Scientist: A phenylalanine stands out from a helix at this site, close to a loop with three glutamates in a row. The target is a HAMP domain-containing protein from Methanospirillum, possibly just one domain of it, and the binder is an antibody Fv.

Target sequence: MNQEGDVNRLLGEVNSLAAHISEGRLFERLDISVYEGLDREIREEINALINAALLPYQFMAEKIRVISTGEIPDRIEEEFSGAFEDTRNNLNQCIDAINLLVSDGLLLTKAMEDGRLDIRTDAGRHQASSVQSSRALIVLLMR

Starting antibody: VH: QVQLQESGPGLVKPSETLSLTCTVSGSSLSDFGVHWVRQPPGKGLEGLGVIKRSGSPLYNSALMSRVTISKDNSKSQVSLKMSSLTAADTAVYYCARGLRFSILDVWGQGTTVTVSS VL: DIQMTQSPSSLSASLGDRVTISCSASQGIINLLNWYQQKPDGTVKLLIYYTSSLQSGVPSRFSGSGSGTDYTLTISSLQPEDIATYYCQQGSSARVTFGGGTKLEIK

The predicted pose of the binder on its target:
């Protein structure tokens, strides 16, 4: 009765948490504050298991969310293993590619400004501006 | 089990370079990162940087031009060097083990560094 | 770097009181928020990691909550050994940053 009641309560809590996680509610954990001994230990270990799986995902997903708003996040400096490291490396490559596009766009803008200055001073500077504009366009098309 | 201990000079002159060592026992430096954190007198904790388990350092922005963090896995030692010291660098310096997502679960006792002419 | 704002900077409370300390981040940190206790002798211990997970050996009177940019540490019944300064710290960036601290005194 007492041991079976404790297990049934845990199962109910786990089932509720699993349902919430499947709905995308990823920050919830089992409440340990009202438990002691083995009841607390089991819940702590289940929360640790959930953290091991969901924390890397949440971290990566936040980087993707920032990109989706048009902002450029910092590279992921956290170290991971296995499939999580592969995902981090892919995200960092995406961040690097975005930074390169922004850098090339700034060069294009500067080349256009220099072209206008060349009109004021010397035709020779037009050639430099044209080369920069062509490079930026080529990079954009290679996407 | 895992213990970290800072060591180095307690008194250093302005304009000199601070050199501190964090010695780690009970675990391998290849398994976690090590952070340096300082606390000026009467003030809060300030992160200085981390040496990641891979050996790559990362520095907090305010001090990145003056700070170098490195490690020697075979000696289980992490080094902090800080150049161009001023009185504002007087603080207690801590090293701490960094787990995933920068959870600093084990701290050294701290070593007091006074920068005075 | 991510800025952490902690309040209050100091707090005086009676034994048995419920104590609440607030911490705010300059951007979302996806619950990667840790709490530390620094005793008067300067020793620092992890209390809570990932917003609400208690470190081994931490009494159950300590709890953490929050999301997004706003986080809270609660001590449900203040004990004499809780005299310390408390710091929040974000782990969303490996360039860790701390709140300014909350000095807790009993009386």
């Amino acid at each position: 009765m007492n041991q079976e009641g404790d297990v049934n309560r845990l199962l109910g809590e786990v089932n509720s948490l699993a349902a919430h996680i499947s709905e995308g509610r990823l920050f919830e954990r089992l409440d340990i504050s009202v438990y002691e001994g083995l009841d607390r230990e089991i819940r702590e270990e289940i929360n640790a298991l959930i953290n091991a799986a969901l924390l890397p995902y949440q971290f990566m997903a936040e980087k993707i969310r920032v990109i989706s708003t048009g902002e450029i996040p910092d590279r992921i400096e956290e170290e991971f293993s296995g499939a999580f490291e592969d995902t981090r490396n892919n995200l960092n490559q995406c961040i690097d590619a975005i930074n390169l596009l922004v850098s090339d766009g700034l060069l294009l803008t500067k080349a256009m400004e220099d072209g206008r200055l060349d009109i004021r001073t010397d035709a020779g500077r037009h050639q430099a501006s044209s080369v920069q504009s062509s490079r930026a366009l080529i990079v954009l098309l290679m996407r | 089990q895992v213990q970290l201990q800072e060591s180095g000079p307690g008194l250093v002159k302005p304009s000199e370079t601070l050199s501190l060592t964090c010695t780690v026992s009970g675990s391998s430096l290849s398994d976690f990162g090590v952070h340096w954190v300082r606390q000026p007198p009467g003030k809060g904790l300030e992160g200085l940087g981390v040496i990641k388990r891979s050996g790559s350092p990362l520095y907090n922005s305010a001090l990145m031009s003056r700070v170098t963090i490195s490690k020697d896995n075979s000696k289980s030692q992490v080094s902090l060097k800080m150049s161009s010291l001023t009185a504002a660098d007087t603080a207690v310096y801590y090293c701490a083990r960094g787990l995933r997502f920068s959870i600093l679960d084990v701290w050294g006792q701290g070593t007091t560094v006074t920068v005075s002419s | 770097d991510i800025q952490m704002t902690q309040s209050p900077s100091s707090l005086s409370a009676s034994l048995g009181d419920r104590v609440t300390i607030s911490c705010s981040a300059s951007q979302g940190i996806i619950n990667l928020l840790n709490w530390y206790q620094q005793k008067p002798d300067g020793t620092v211990k992890l209390l809570i990691y990932y917003t609400s997970s208690l470190q081994s050996g931490v009494p159950s009177r300590f709890s953490g909550s929050g999301s997004g940019t706003d986080y809270t540490l609660t001590i449900s019944s203040l004990q004499p050994e809780d005299i310390a300064t408390y710091y929040c710290q974000q782990g969303s960036s490996a360039r860790v940053t701390f709140g300014g601290g909350t000095k807790l005194e009993i009386k």

Colleague: That is the target's Phe59, and the loop carries Glu77, Glu78 and Glu79. Numbering runs sequentially along each chain, and residues without a heavy-chain or light-chain label are the target's. All structures and binding effects here are computed, not measured.

Scientist: Take heavy-chain K52H with light-chain L32I and Y50M. The lysine forms a salt bridge with Glu77, hydrogen-bonds to its backbone and touches Glu79. The leucine rests on Leu55, the tyrosine on Asn51 and Leu55. Better binder, worse or equivalent?

Colleague: Worse, by prediction. The histidine loses the salt bridge, the isoleucine only grazes Phe59, and the methionine keeps just Leu55. Light-chain Ile30 also leaves Glu62. Thinner packing may contribute, but the three effects can't be separated.

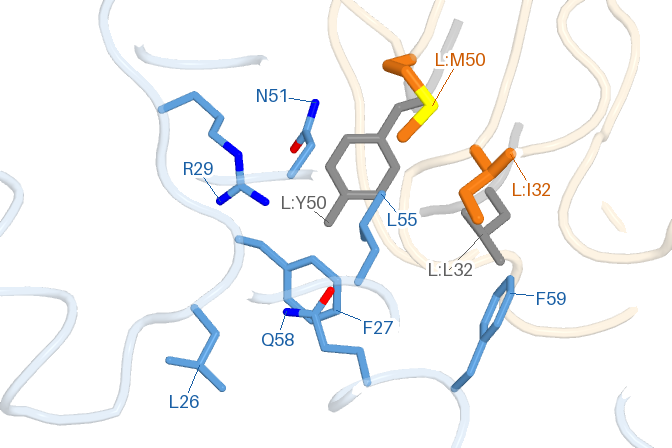
Light-chain Y50M and L32I near target Asn51, Leu55 and Phe59, with old side chains gray, new ones orange and target residues blue. The close-ups each come from a single predicted structure, whose polar contacts are dashed; some don't hold up in repeat predictions, and the text doesn't count them.

Scientist: Back on the starting sequence, is binding impaired by heavy-chain K52R with light-chain I30Y? That lysine pairs with Glu77, and the isoleucine, in CDR-L1, lies against Phe27, Gln58, Phe59 and Glu62.

Colleague: Yes, severely, the predictions say. No reliable bound structure emerges, so there are no contacts to explain it. Tyrosine might be too bulky there, but that is conjecture.

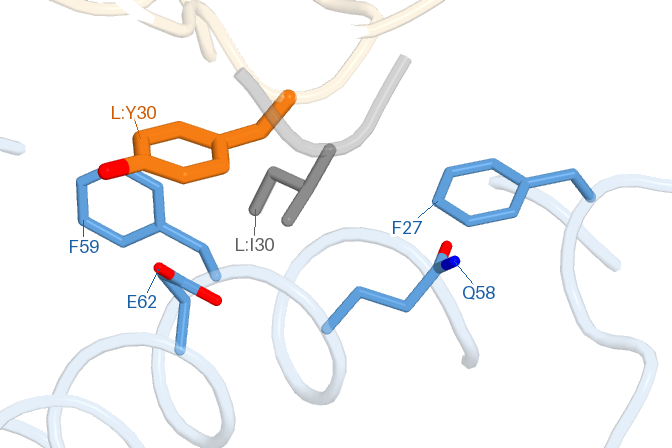
Light-chain I30Y with target Phe27, Gln58, Phe59 and Glu62.

Scientist: Next come heavy-chain F101R and light-chain I30R and S92R. The CDR-H3 phenylalanine nestles among Leu55, Pro56, Phe59 and Phe80, the isoleucine covers Phe27 and Phe59, and the serine brushes Phe59 and Glu78. What happens to binding strength?

Colleague: Predicted strength decreases sharply, and the antibody's placement becomes uncertain. Putting charges onto a largely nonpolar surface is a plausible cause, since they would have to shed water with little compensation.

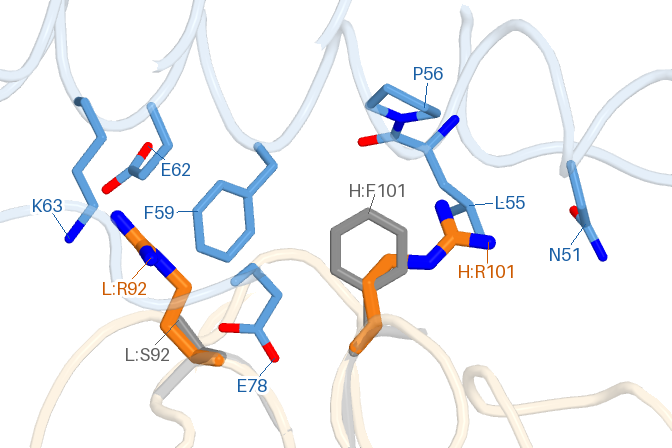
Heavy-chain F101R and light-chain S92R, overlaid on the parent's pose, near target Leu55, Pro56, Phe59 and Lys63.

Scientist: Give me a verdict on heavy-chain R100L and F101I with light-chain I30D. The arginine has no lasting contact, while the phenylalanine and isoleucine both touch Phe59 and its neighbors.

Colleague: Decline, and a steep one in the prediction, with no trustworthy pose. Isoleucine may underfill the ring's space, and aspartate could be repelled by Glu62, but neither is tested alone.

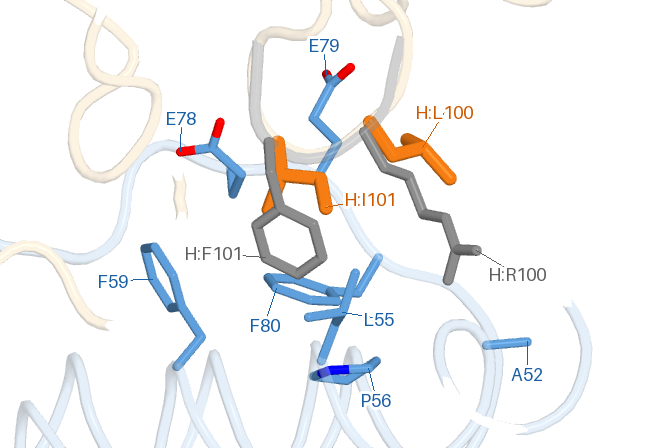
Heavy-chain F101I and R100L, overlaid on the parent's pose, near target Leu55, Pro56, Phe59 and Phe80.

Scientist: True or false: heavy-chain S54Y with light-chain I30L and Y50F would cost binding. The CDR-H2 serine hydrogen-bonds to Glu79 through side chain and backbone. The isoleucine lies by Phe59, and the tyrosine on Asn51 and Leu55.

Colleague: True, much of the predicted binding is lost. The complex is too uncertain to read contacts from. The serine's short hydrogen bond could be hard to replace, though any of the three might be responsible.

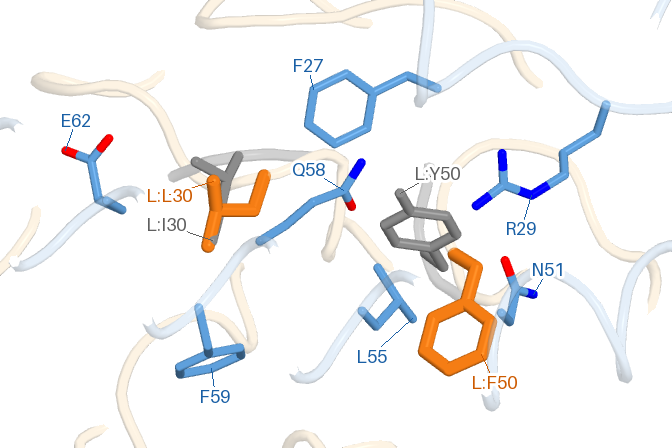
Light-chain I30L and Y50F near target Phe27, Asn51, Leu55 and Phe59.

Scientist: How does heavy-chain K52F alone compare, replacing the lysine that pairs with Glu77?

Colleague: It is predicted to be about equivalent. The ring lies across Glu77, Glu78 and Glu79, and that packing may offset the lost salt bridge and hydrogen bond. A positive charge seems dispensable here, and the parent sequence stays as it is.

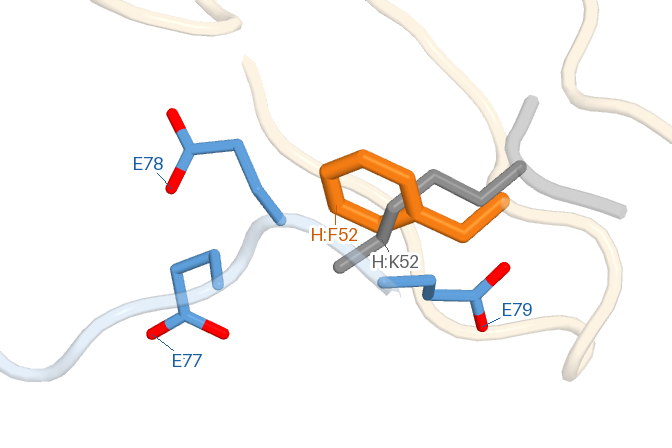
Heavy-chain K52F with target Glu77, Glu78 and Glu79.

Scientist: Light-chain Ala94, in CDR-L3, only just reaches Glu78. Is binding impaired by A94L?

Colleague: Not at all; predicted binding is greatly enhanced. Leucine packs against both Glu77 and Glu78. Glutamate has a nonpolar stem beneath its charged tip, and the longer side chain probably covers surface that alanine couldn't reach. This becomes the parent sequence.

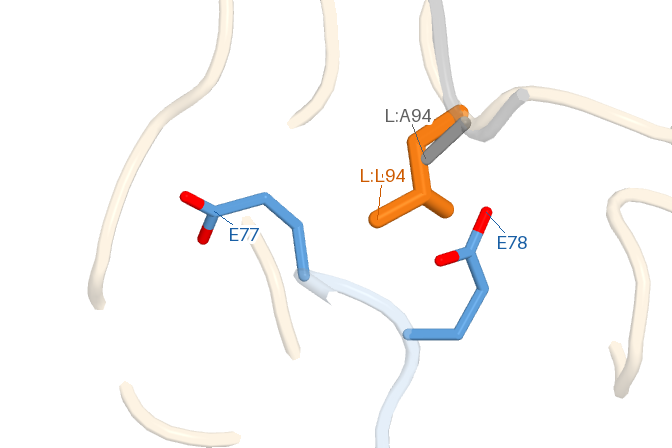
Light-chain A94L with target Glu77 and Glu78.

Scientist: What is the impact of light-chain S92R by itself? The serine skims Phe59 and Glu78.

Colleague: Computed binding strength is essentially unaffected. Arginine packs on Phe59 but comes near the like charge of Lys63, so the effects may cancel. The serine stays.

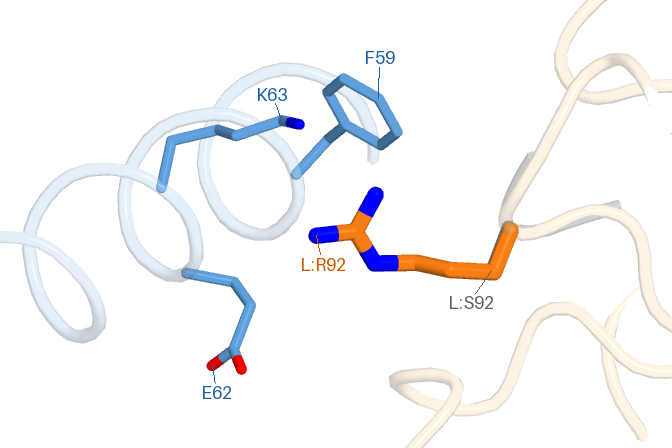
Light-chain S92R with target Phe59, Glu62 and Lys63.

Scientist: In this parent sequence, light-chain Leu32 makes only glancing contact with Leu55 and Phe59. What is the consequence of L32M?

Colleague: None, as far as the predictions resolve it. Methionine settles on Phe59, but exchanging similar nonpolar side chains apparently adds little. It isn't kept.

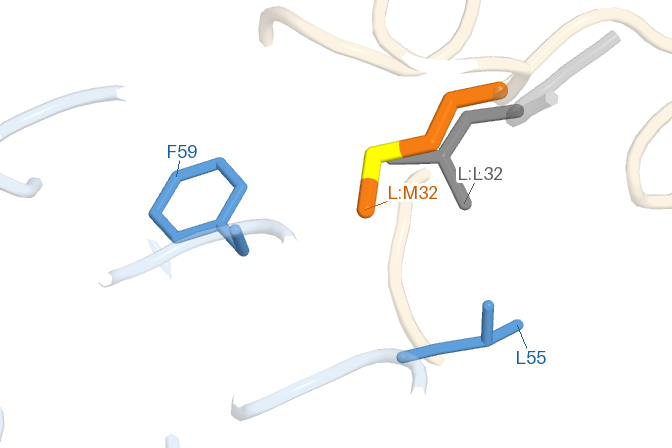
Light-chain L32M with target Leu55 and Phe59.

Scientist: True or false: light-chain L32F, replacing that same lightly engaged leucine, would cost binding.

Colleague: False; modelled binding is retained at about the same level. The ring meets both Leu55 and Phe59, and the light chain gains contacts with Phe27, Ile32 and Ser33. However, light-chain Ile30 loses Phe59 and light-chain Tyr50 loses Asn51. It looks like a trade, and the leucine remains.

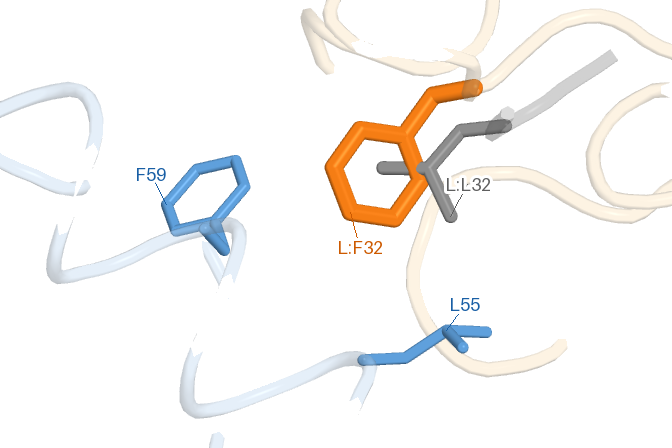
Light-chain L32F with target Leu55 and Phe59.

Scientist: Evaluate heavy-chain R100L with light-chain I30L. The arginine now brushes Ala52, Pro56 and Phe84, and the isoleucine sits on Phe59 and Glu62.

Colleague: A better binder, by prediction, and the new parent sequence. Heavy-chain Leu100 packs on Phe80, heavy-chain Phe101 gains Glu78, and light-chain Leu30 keeps the isoleucine's partners. A nonpolar residue plausibly suits Phe80, though the credit belongs to the pair. Each appeared in an earlier losing combination, which shows how little such a result says about one substitution.

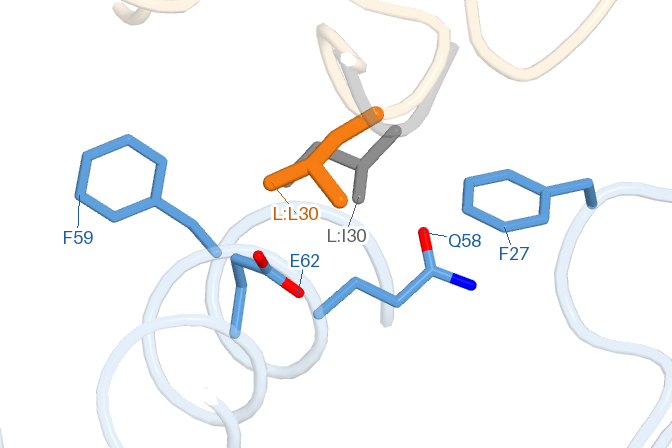
Light-chain I30L with target Phe27, Gln58, Phe59 and Glu62.

Scientist: Is binding impaired by light-chain S53G and L94A? The serine grazes Asn51, and the leucine covers Glu77 and Glu78.

Colleague: Yes, it is predicted to be impaired, so both are dropped. Glycine makes no lasting contact, alanine scarcely reaches Glu78, and heavy-chain Arg53 loses its packing on Glu79. This fits the earlier gain from that leucine alone, although the glycine may contribute.

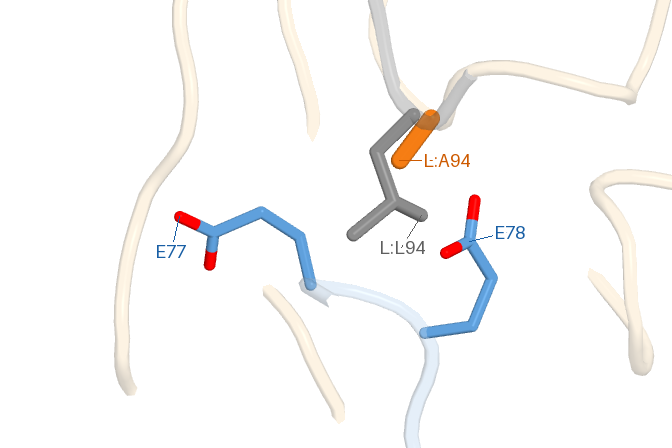
Light-chain L94A with target Glu77 and Glu78.

Scientist: Now heavy-chain S30T with light-chain N31I and S93N. The heavy-chain serine has no steady partner, the asparagine touches Phe27, and the light-chain serine skims Glu78. What is the impact?

Colleague: Predicted binding strength increases, and all three enter the parent sequence. Isoleucine spans Phe27 and Leu55, while the other two positions touch no more than before. Replacing a polar amide beside two hydrophobic residues is the likeliest explanation, but it isn't isolated.

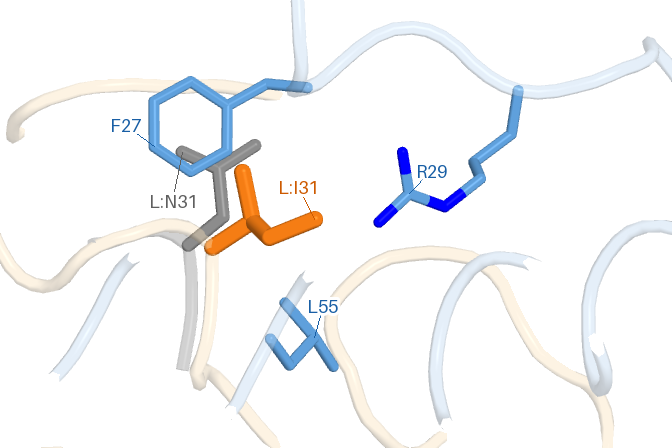
Light-chain N31I with target Phe27, Arg29 and Leu55.

Scientist: A verdict on light-chain L30M, where leucine now contacts Phe27, Phe59 and Glu62?

Colleague: None, in the prediction. Methionine reaches the same three residues, suggesting that either medium-sized nonpolar side chain fits. Heavy-chain Arg53 loses its hydrogen bond to Ser81 with no evident net cost. We keep the leucine.

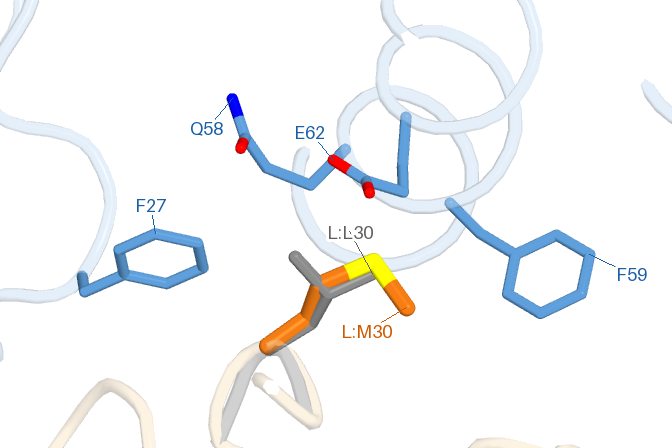
Light-chain L30M with target Phe27, Gln58, Phe59 and Glu62.

Scientist: True or false: heavy-chain R53Y with light-chain N93D would cost binding. The arginine packs and forms a salt bridge with Glu79, and hydrogen-bonds to Glu79, Ser81 and the Phe80 backbone. The asparagine brushes Glu78.

Colleague: True, predicted binding falls, and neither is kept. Tyrosine preserves the packing and backbone-mediated bonds but loses the salt bridge and Ser81. Aspartate still brushes Glu78, now with a like charge. Both could worsen the match to this acidic loop.

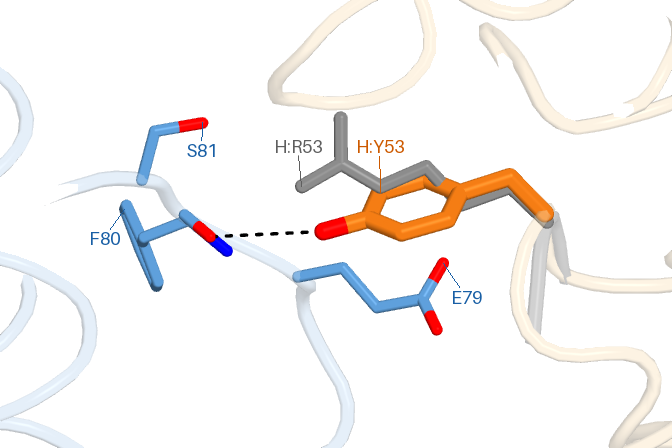
Heavy-chain R53Y with target Glu79, Phe80 and Ser81.

Scientist: Evaluate heavy-chain K52H with S54Y. The lysine still grips Glu77, and the serine hydrogen-bonds to Glu79.

Colleague: A far worse binder, as modelled. Histidine only packs on Glu79, and tyrosine keeps the backbone bond but loses the serine's side-chain bond. Heavy-chain Phe101 leaves Glu78, and a new salt bridge from light-chain Arg95 to Glu77 doesn't rescue the design. Since heavy-chain K52F gave up the lysine's bonds without a net loss, I suspect the tyrosine, or histidine's more limited packing.

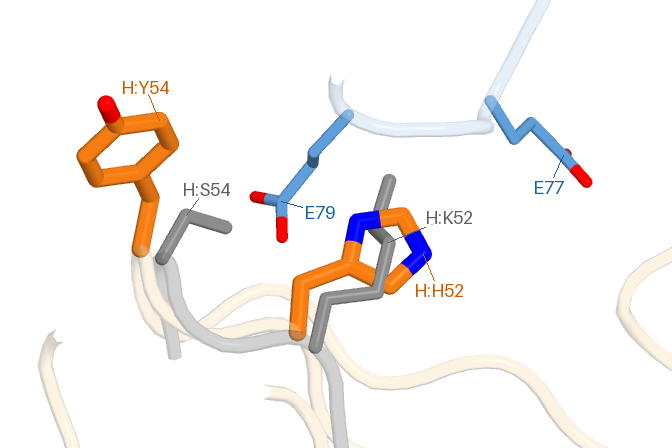
Heavy-chain K52H and S54Y with target Glu77 and Glu79.

Scientist: Which design is best overall?

Colleague: The current parent sequence, with heavy-chain S30T and R100L and light-chain I30L, N31I, S93N and A94L. It is predicted to bind far better than the start, with a confidently modelled interface.

Final antibody: VH: QVQLQESGPGLVKPSETLSLTCTVSGSSLTDFGVHWVRQPPGKGLEGLGVIKRSGSPLYNSALMSRVTISKDNSKSQVSLKMSSLTAADTAVYYCARGLLFSILDVWGQGTTVTVSS VL: DIQMTQSPSSLSASLGDRVTISCSASQGILILLNWYQQKPDGTVKLLIYYTSSLQSGVPSRFSGSGSGTDYTLTISSLQPEDIATYYCQQGSNLRVTFGGGTKLEIK

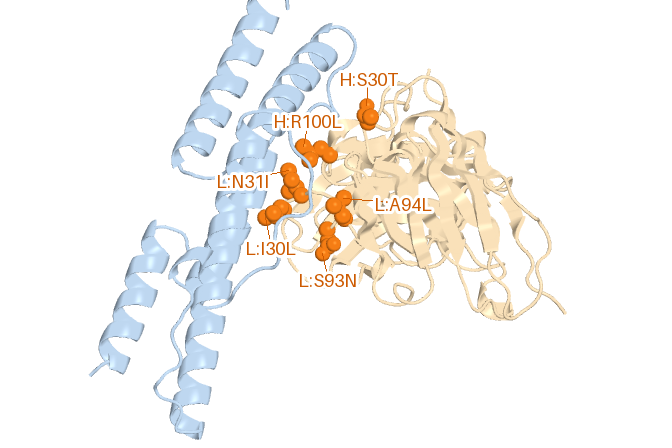
The whole final complex, with the target pale blue, the binder pale orange and side chains that differ from the start as orange spheres.

Scientist: So what does this target want from a binder?

Colleague: The predictions favor nonpolar cover over Phe27, Leu55, Pro56, Phe59 and Phe80. Heavy-chain Phe101 sits centrally, with heavy-chain Leu100 beside it. Medium-sized hydrophobic side chains suit light-chain positions 30 and 31, position 32 accepts leucine, methionine or phenylalanine, and light-chain Tyr50 covers Asn51 and Leu55.

At the acidic loop, they favor both packing and polar bonds. Light-chain Leu94 against Glu77 and Glu78 is the clearest single gain. Heavy-chain Arg53 and Ser54 hold Glu79, while heavy-chain position 52 takes lysine or phenylalanine.

They argue against shrinking light-chain Leu94. On weaker evidence, from combined substitutions only, they also disfavor replacing heavy-chain Phe101, Arg53 or Ser54, putting histidine at heavy-chain position 52, and placing a charge or a bulky ring at light-chain position 30.